# Editing a minibinder against 5-formyltetrahydrofolate cyclo-ligase

The target is 5-formyltetrahydrofolate cyclo-ligase from Lachnospiraceae.

Target sequence: METKQQIRKRRLICREEMDETAVRQISAQIGNRLWEYFDRGRTVRKVGVYGYYPHRKEVDLTILYQNLLQANVPLAFPRVSGETMEFFRVRSMEEDFEEGAFHIMEPRRSCSRADFYDAVCLIPGSVFDRKGNRYGYGRGYYDRYLSLHPKLYRMGIAYEEQTEDEILPERCDVSMHALATEKGILFFGT

Starting binder: MFFFEILEAVASRAARQFRERFPDDADTELLVYDIDFEDDGSFILRISTRDGKRRAEVRVTLE

Computed backbone of the complex, before any changes:
């Protein structure tokens, strides 16, 4: 049986090997589907979004983010400081980000900290399974943040190639409520 | 009720109805590939089995 580290490495290698055109096409497919749900759903209930800036061929939701901003949906992105992660509200994908360590884009220091009451967190990772489990990248930032914010709706975002039938969660790993891939949304409470 | 809690409840009810309608697929993983929000407050979910061999629309009202 593969270890957590072996599965994570294998799936990250698979993602890095994906063709750039496929990454863009699949990312647009996922983002447009999510936008349709947000666009239609905001007539029912207003909701905020905690996004992630795509890094190293993560699903690129930039089209979704642009649509959310144009619709005045509250949108925030994470910034890491030491052992902690906090979210900061952005109003422009072009002007409200700056490059941090390892070419990771972060909200500028001028952005206000976000604390949205009703929000979905769009969560990247290395591996997801079909039972709601997630492996991150090894630093635990999302797991720690989400454990402190249990009311956030936790939506994993991945390519189908990043899925396993089942992985073994560790005690500190936080599970997802749903997983969105190019094939659709898998709701884990169903 | 928060918006995504509504979607989760809708999906759970839709999955139950799908499995009742198609008992041979009761243990099959289900994917929601489309959701329509109706003007009367109901939802139409388009659901597929994992292998894609069964697809159906399910109407859900939370009341």
């Amino acid at each position: 049986m593969e270890t957590k580290q072996q599965i994570r490495k294998r799936r990250l290698i698979c993602r890095e090997e994906m063709d750039e055109t496929a990454v863009r096409q699949i990312s647009a497919q996922i983002g447009n589907r999510l936008w349709e749900y947000f666009d239609r759903g905001r007539t029912v209930r207003k909701v905020g979004v905690y996004g992630y800036y795509p890094h190293r061929k993560e699903v690129d939701l930039t089209i979704l983010y642009q649509n959310l901003l144009q619709a005045n949906v509250p949108l925030a992105f994470p910034r890491v400081s030491g052992e902690t992660m906090e979210f900061f509200r952005v109003r422009s994908m072009e002007e409200d980000f700056e490059e941090g360590a390892f070419h990771i884009m972060e909200p500028r220091r001028s952005c206000s900290r976000a604390d949205f009451y009703d929000a979905v967190c769009l969560i990247p990772g290395s591996v997801f399974d079909r039972k709601g489990n997630r492996y991150g990248y090894g630093r635990g930032y999302y797991d720690r943040y989400l454990s402190l914010h249990p009311k956030l709706y936790r939506m994993g975002i991945a390519y189908e190639e990043q899925t396993e039938d089942e992985i073994l969660p560790e005690r500190c790993d936080v599970s997802m409520h749903a997983l969105a891939t190019e094939k659709g949304i898998l709701f884990f409470g169903t | 009720m928060f918006f995504f809690e509504i979607l989760e409840a809708v999906a759970s009810r839709a999955a139950r109805q799908f499995r009742e309608r198609f008992p041979d697929d009761a243990d099959t993983e289900l994917l929601v590939y489309d959701i329509d929000f109706e003007d009367d407050g109901s939802f139409i979910l388009r659901i597929s089995t994992r292998d894609g061999k069964r697809r159906a629309e399910v109407r859900v009202t939370l009341e």

All structures and binding outcomes here were computed, not measured.

## 1. F4D+S12E+D34S

Binder F4 packed against the target's F38, V47, V120 and Y153. Binder S12 grazed target G189 and T190, and D34 sat near the like-charged target E36.

These edits sharply decreased predicted affinity, and no reliable pose emerged. Putting a carboxylate in a hydrophobic pocket made F4D the likeliest culprit.

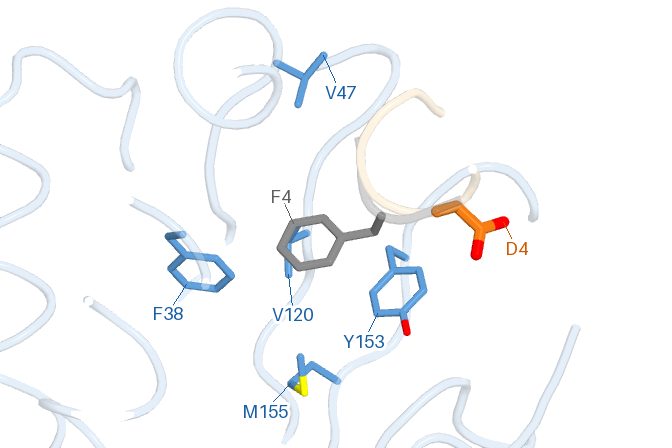
F4D beside target F38, V47, V120, Y153 and M155, with the old side chain gray, the new one orange and target residues blue. The close-ups each come from a single predicted structure, whose polar contacts are dashed; the text goes by what most predictions agree on, which may be fewer bonds.

## 2. F2Y+A11E+E29Q

Binder F2 rested on target Y117 and D118, and A11 on target F187. Binder E29 touched target L186 and formed a salt bridge with target R130.

The modelled hold on the target loosened, leaving the pose uncertain. A11E may have pushed a bulky, charged group against an aromatic ring.

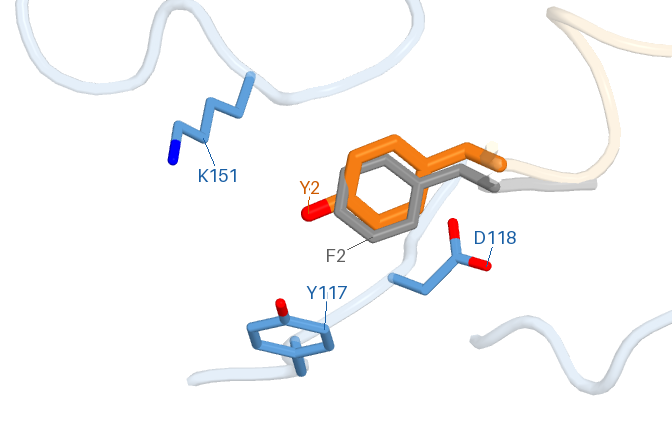
F2Y with target Y117, D118 and K151.

## 3. A11G+S12P+L30Y+I35D

Binder A11 lay on target F187, while S12 and L30 barely reached the target. Binder I35 packed against target Y37, its backbone hydrogen-bonding to target R40.

Predicted affinity came out far behind the starting design, without a dependable pose. Adjacent glycine and proline could have destabilized the helix, and aspartate was a poor substitute for a hydrophobic contact.

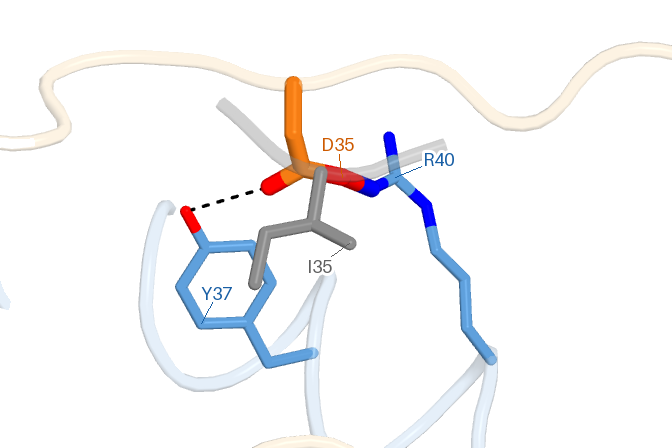
I35D with target Y37 and R40.

## 4. S12P+L31V+F37S+R50A

Binder S12 sat at the interface's edge, L31 touched target L186, and F37 lay against target R40 and G41. Binder R50 formed a salt bridge with target D165 but also pressed against the positive target R130.

This mutant was predicted to bind much less avidly, and could not be placed convincingly. A mid-helix proline and the loss of F37's ring were both plausible causes.

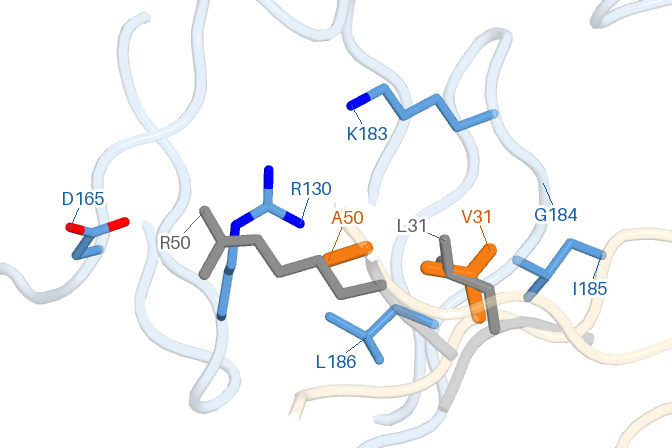
L31V and R50A with target R130, D165 and K183 through L186.

## 5. E8T

Binder E8, on the helix, only brushed target Y153, H177 and G189.

With this edit, predicted binding improved. T8 hydrogen-bonded to target Y153, suggesting that a short hydroxyl side chain fitted better than a long, charged one. This mutant became the current lead.

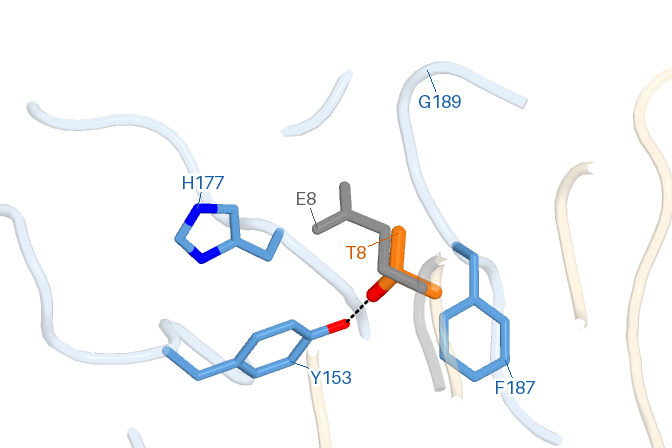
E8T with target Y153, H177, F187 and G189.

## 6. V32L

Binder V32 paired its backbone with target I185 and packed its side chain against target F187.

The edit greatly decreased predicted affinity relative to the current lead, and no trustworthy pose remained. Valine's compact, beta-branched shape probably suited this strand pairing better than leucine's.

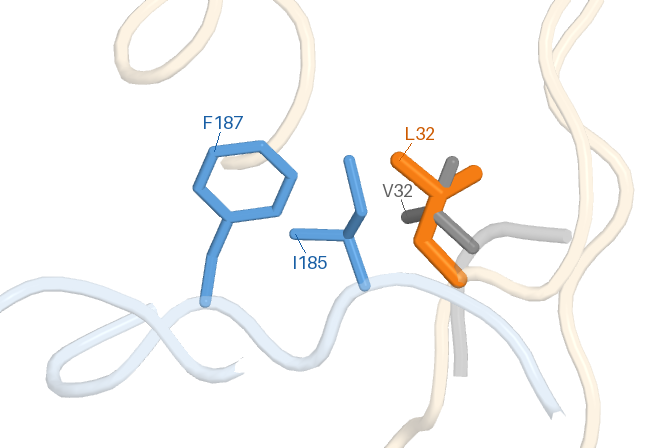
V32L with target I185 and F187.

## 7. L31Y

In the current lead, binder L31 rested on target K183 and G184.

The predicted hold tightened substantially. Y31 kept those contacts, also packed against target E160 and L186, and hydrogen-bonded to E160. Binder Y33 and R50 gained backbone hydrogen bonds to target R33 and K183 respectively, although binder E29 lost its salt bridge. Tyrosine apparently offered both a broad packing surface and a hydroxyl that could reach the acid. L31Y joined the current lead.

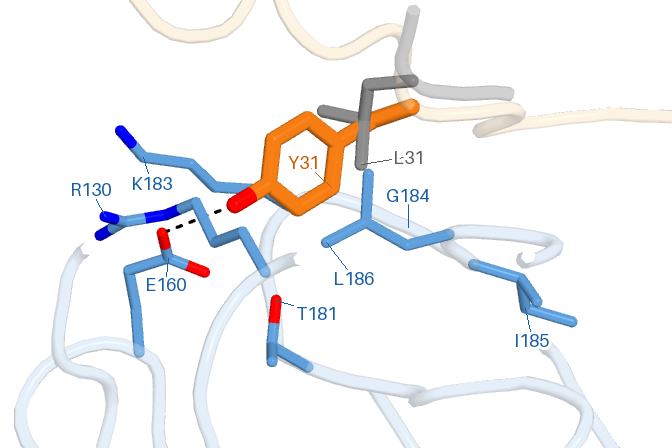
L31Y with target R130, E160, T181 and K183 through L186.

## 8. F3W+F4M+L7F+R50S

Binder F3 touched target G41, F4 sat among target F38, V120, Y153 and M155, and L7 touched target F187. Binder R50 contacted target R130, D165 and K183.

Computed affinity fell far behind the current lead. W3 and F7 both reached target Y37, but M4 lost target F38 and M155, and S50 kept only its backbone bond. Extra bulk nearby may have failed to compensate for a less well filled pocket.

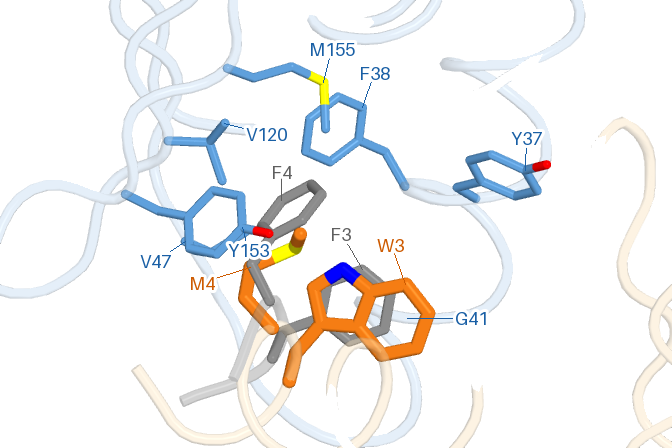
F3W and F4M with target Y37, F38, G41, V47, V120, Y153 and M155.

## 9. F3I+E5Q+R50P

Binder F3 lay on target G41, and E5 had no consistent contact. Binder R50 still sat between attraction to target D165 and repulsion from target R130.

This mutant was expected to bind more avidly. I3 added target Y37, Q5 grazed target Y153, and P50 kept the R130 packing and K183 backbone bond. Binder F2 shifted onto target R45, V47 and V120. Relieved repulsion may have helped, though R50A and R50S had removed the same charge in losing combinations. All three edits entered the current lead.

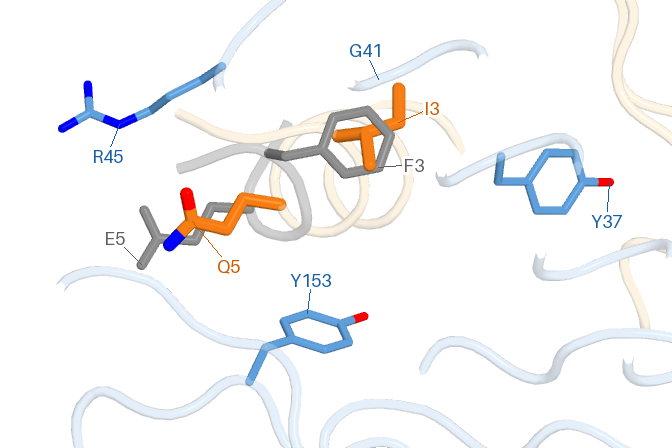
F3I and E5Q with target Y37, G41, R45 and Y153.

## 10. F4Y+Y31K+I35K

Binder F4 was enclosed by target L34, Y37, F38, V120, Y153 and M155. Binder Y31 now hydrogen-bonded to target R130 as well as E160, and I35 touched target Y37.

Predicted binding weakened drastically, with no credible pose. The edits plausibly buried a hydroxyl at position 4 and placed lysines near the target's arginines.

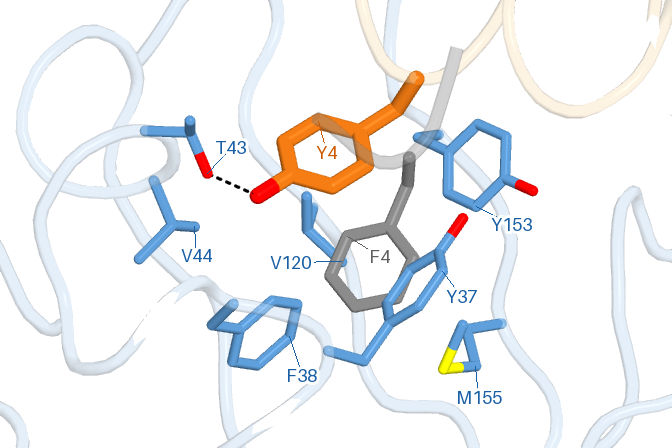
F4Y with target Y37, F38, T43, V44, V120, Y153 and M155.

## 11. E29K+V32L+I35L

Binder E29 touched target R130 and formed a salt bridge with target K131. Binder V32 contacted target I185 and F187, and I35 met target Y37.

The edits steeply decreased predicted affinity. K29 lost the salt bridge, while both leucines preserved their predecessors' contacts. V32L was suspect because it had hurt alone, though its contacts here did not show why.

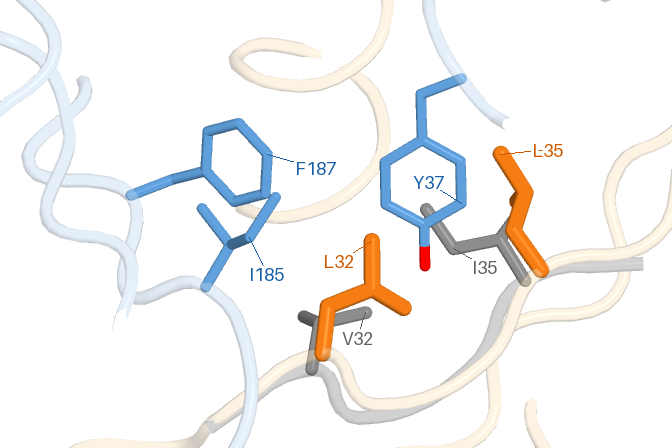
V32L and I35L with target Y37, I185 and F187.

## 12. F2L+A11D+Y31K+F37I

Binder F2 packed against target R45, V47, V120 and Y153, and A11 against target F187. Binder Y31 bridged target R130 and E160, while F37 lay on target Y37 and R40.

The modelled hold loosened greatly, and the placement became unreliable. Another acid facing target F187 and the loss of Y31 could each have contributed.

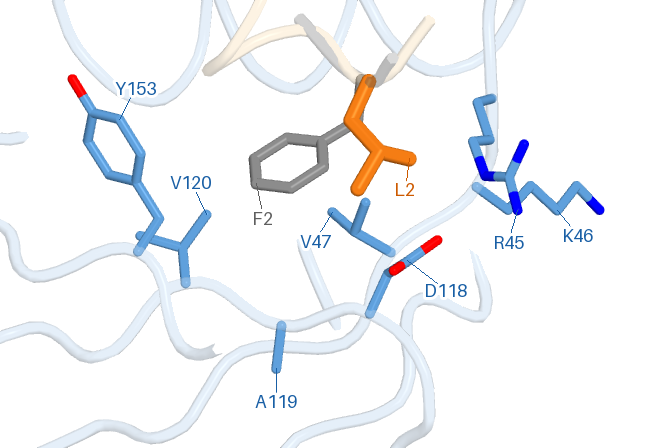
F2L, laid onto the earlier design's pose, with target R45, K46, V47, D118, A119, V120 and Y153.

## 13. F37L

The ring of binder F37 packed against target Y37 and R40.

Predicted affinity came out well behind the current lead. L37 made no lasting contact, and new bonds from binder I35 and D36 to target R40 did not compensate. A flat ring probably reached this surface better than a shorter, branched chain.

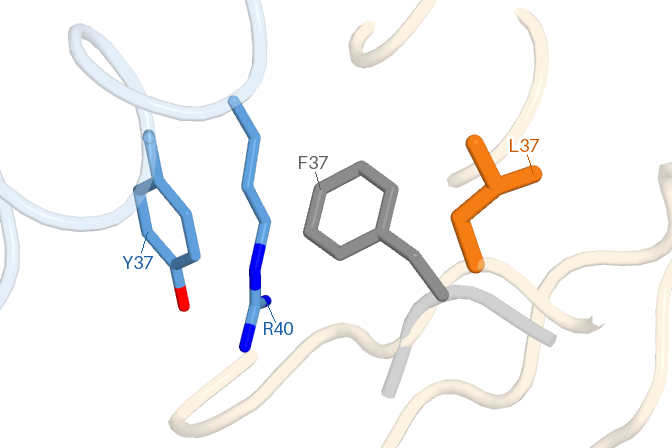
F37L with target Y37 and R40.

## 14. L7S

Binder L7 spanned target Y37 and F187.

The mutant was predicted to bind far less avidly. S7 touched only F187, and binder F2 and F37 also lost packing. Serine was likely too small and polar to connect the two rings, and added salt bridges to target R40 did not rescue it.

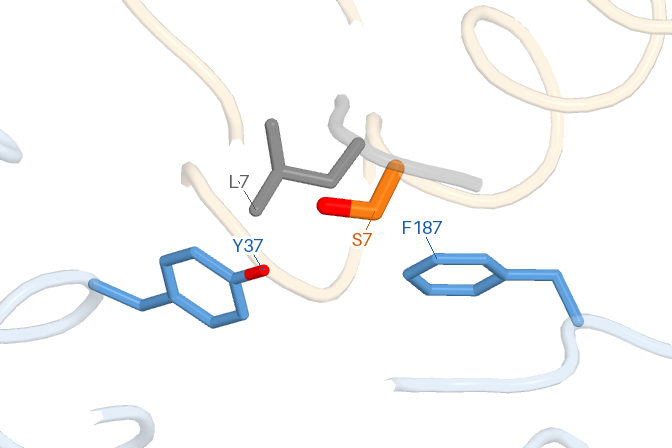
L7S with target Y37 and F187.

## 15. Y31L

Binder Y31 hydrogen-bonded to target R130 and E160 and packed against target K183, G184 and L186.

Restoring leucine weakened predicted binding. L31 still packed along target K183 through L186, but the hydrogen bonds vanished, as did the backbone bonds from binder Y33 and P50. Hydrophobic contact alone seemed to supply only part of tyrosine's benefit.

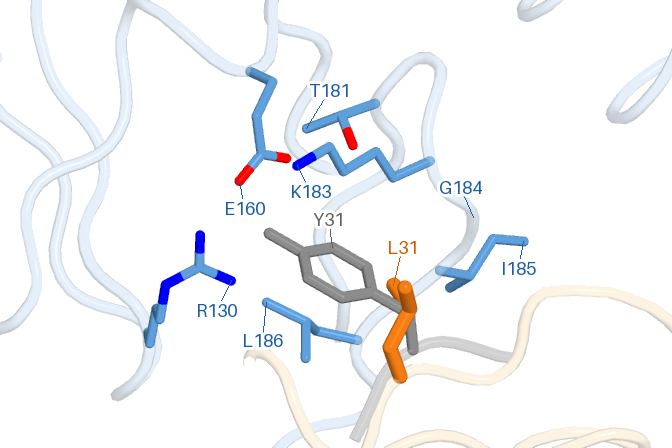
Y31L with target R130, E160, T181 and K183 through L186.

## 16. Y31D

This edit again replaced binder Y31, between target R130 and E160.

It severely decreased predicted affinity. D31 formed a salt bridge with target R130 but kept packing only against target L186, and binder V32 lost its backbone bond to target I185. The charge pair apparently could not replace the ring's packing, and target E160 may have repelled the aspartate.

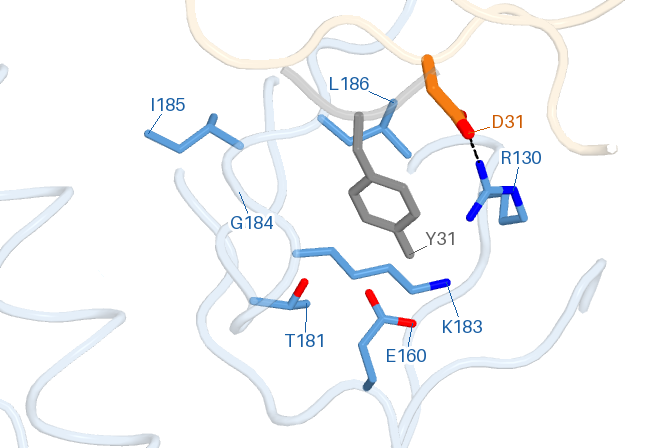
Y31D with target R130, E160, T181 and K183 through L186.

## 17. F2N+A9I+E29P+E38L

Binder F2 touched target R45, V47, V120 and Y153, while E29 contacted target R130 and K131. Binder A9 and E38 had no steady partners.

The computed hold tightened. N2 retained target V47 and hydrogen-bonded to target D118, and P29 stayed against target R130 without the K131 salt bridge. I9 grazed target T190, L38 remained unengaged, and binder Q5 settled onto target Y153. The new hydrogen bond may have helped, but no edit was tested alone. All four joined the current lead.

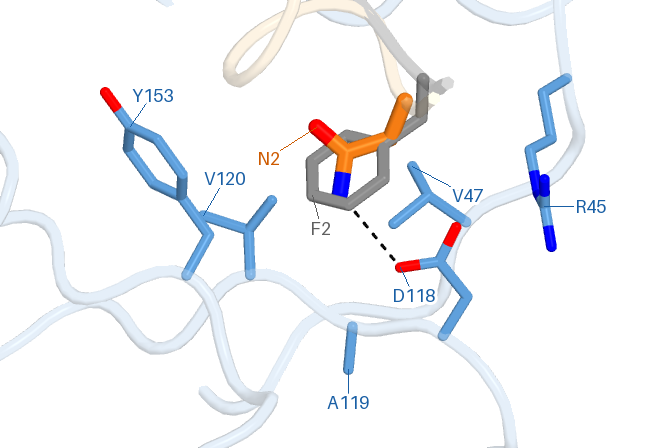
F2N with target R45, V47, D118, A119, V120 and Y153.

## 18. I3W+F4L+Y33F+F37L

Binder I3 touched target G41, F4 filled its pocket, Y33 made a backbone bond to target R33, and F37 lay on target Y37 and R40.

Predicted affinity dropped far behind the current lead. W3 gained contacts and F33 kept the backbone bond, but L4 lost target L34, Y37 and M155, and L37 only skimmed target R40. F37L had been costly alone, and the emptier pocket may have added to the loss.

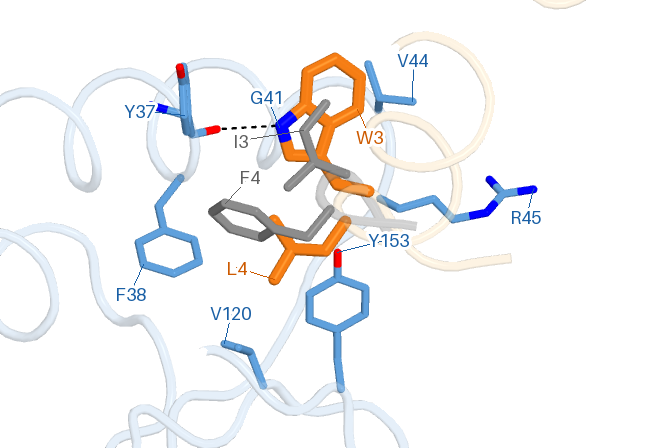
F4L and I3W with target Y37, F38, G41, V44, R45, V120 and Y153.

## The best design

Mutant 17 was the best overall, carrying F2N+F3I+E5Q+E8T+A9I+E29P+L31Y+E38L+R50P. It had a confidently modelled interface and was predicted to bind far better than the starting design.

Final binder: MNIFQILTIVASRAARQFRERFPDDADTPLYVYDIDFLDDGSFILRISTPDGKRRAEVRVTLE

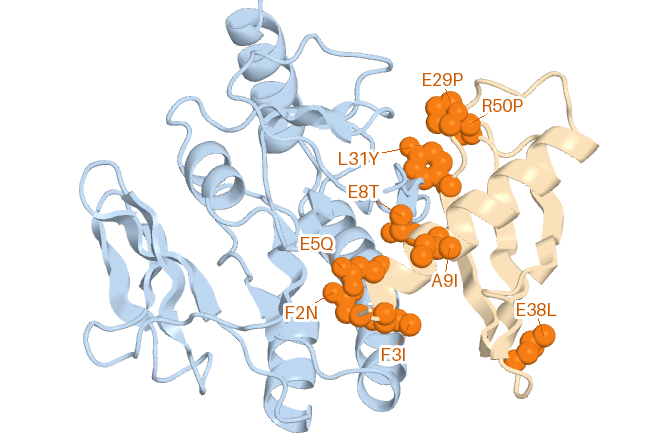
The final complex, with the target pale blue, the binder pale orange and side chains that differ from the start as orange spheres.

## What this target wants

On the binder's helix, the predictions favored phenylalanine at position 4, in the pocket around target F38, V120 and Y153, and alanine at 11 against target F187, though both were varied only alongside other edits. Single edits supported leucine at 7, between target Y37 and F187, and threonine at 8, bonded to target Y153.

On the binder's strand, they favored tyrosine at 31 for packing and hydrogen bonding near target E160 and R130, valine at 32 beside target I185 and F187, and phenylalanine at 37 against target Y37 and R40. The binder's loops accepted asparagine at 2 and proline at 29 and 50.

The predictions argued against shrinking the hydrophobic anchors, putting charges on them, or using leucine at 32, and more tentatively against proline within the helix. New salt bridges repeatedly failed to make up for lost packing.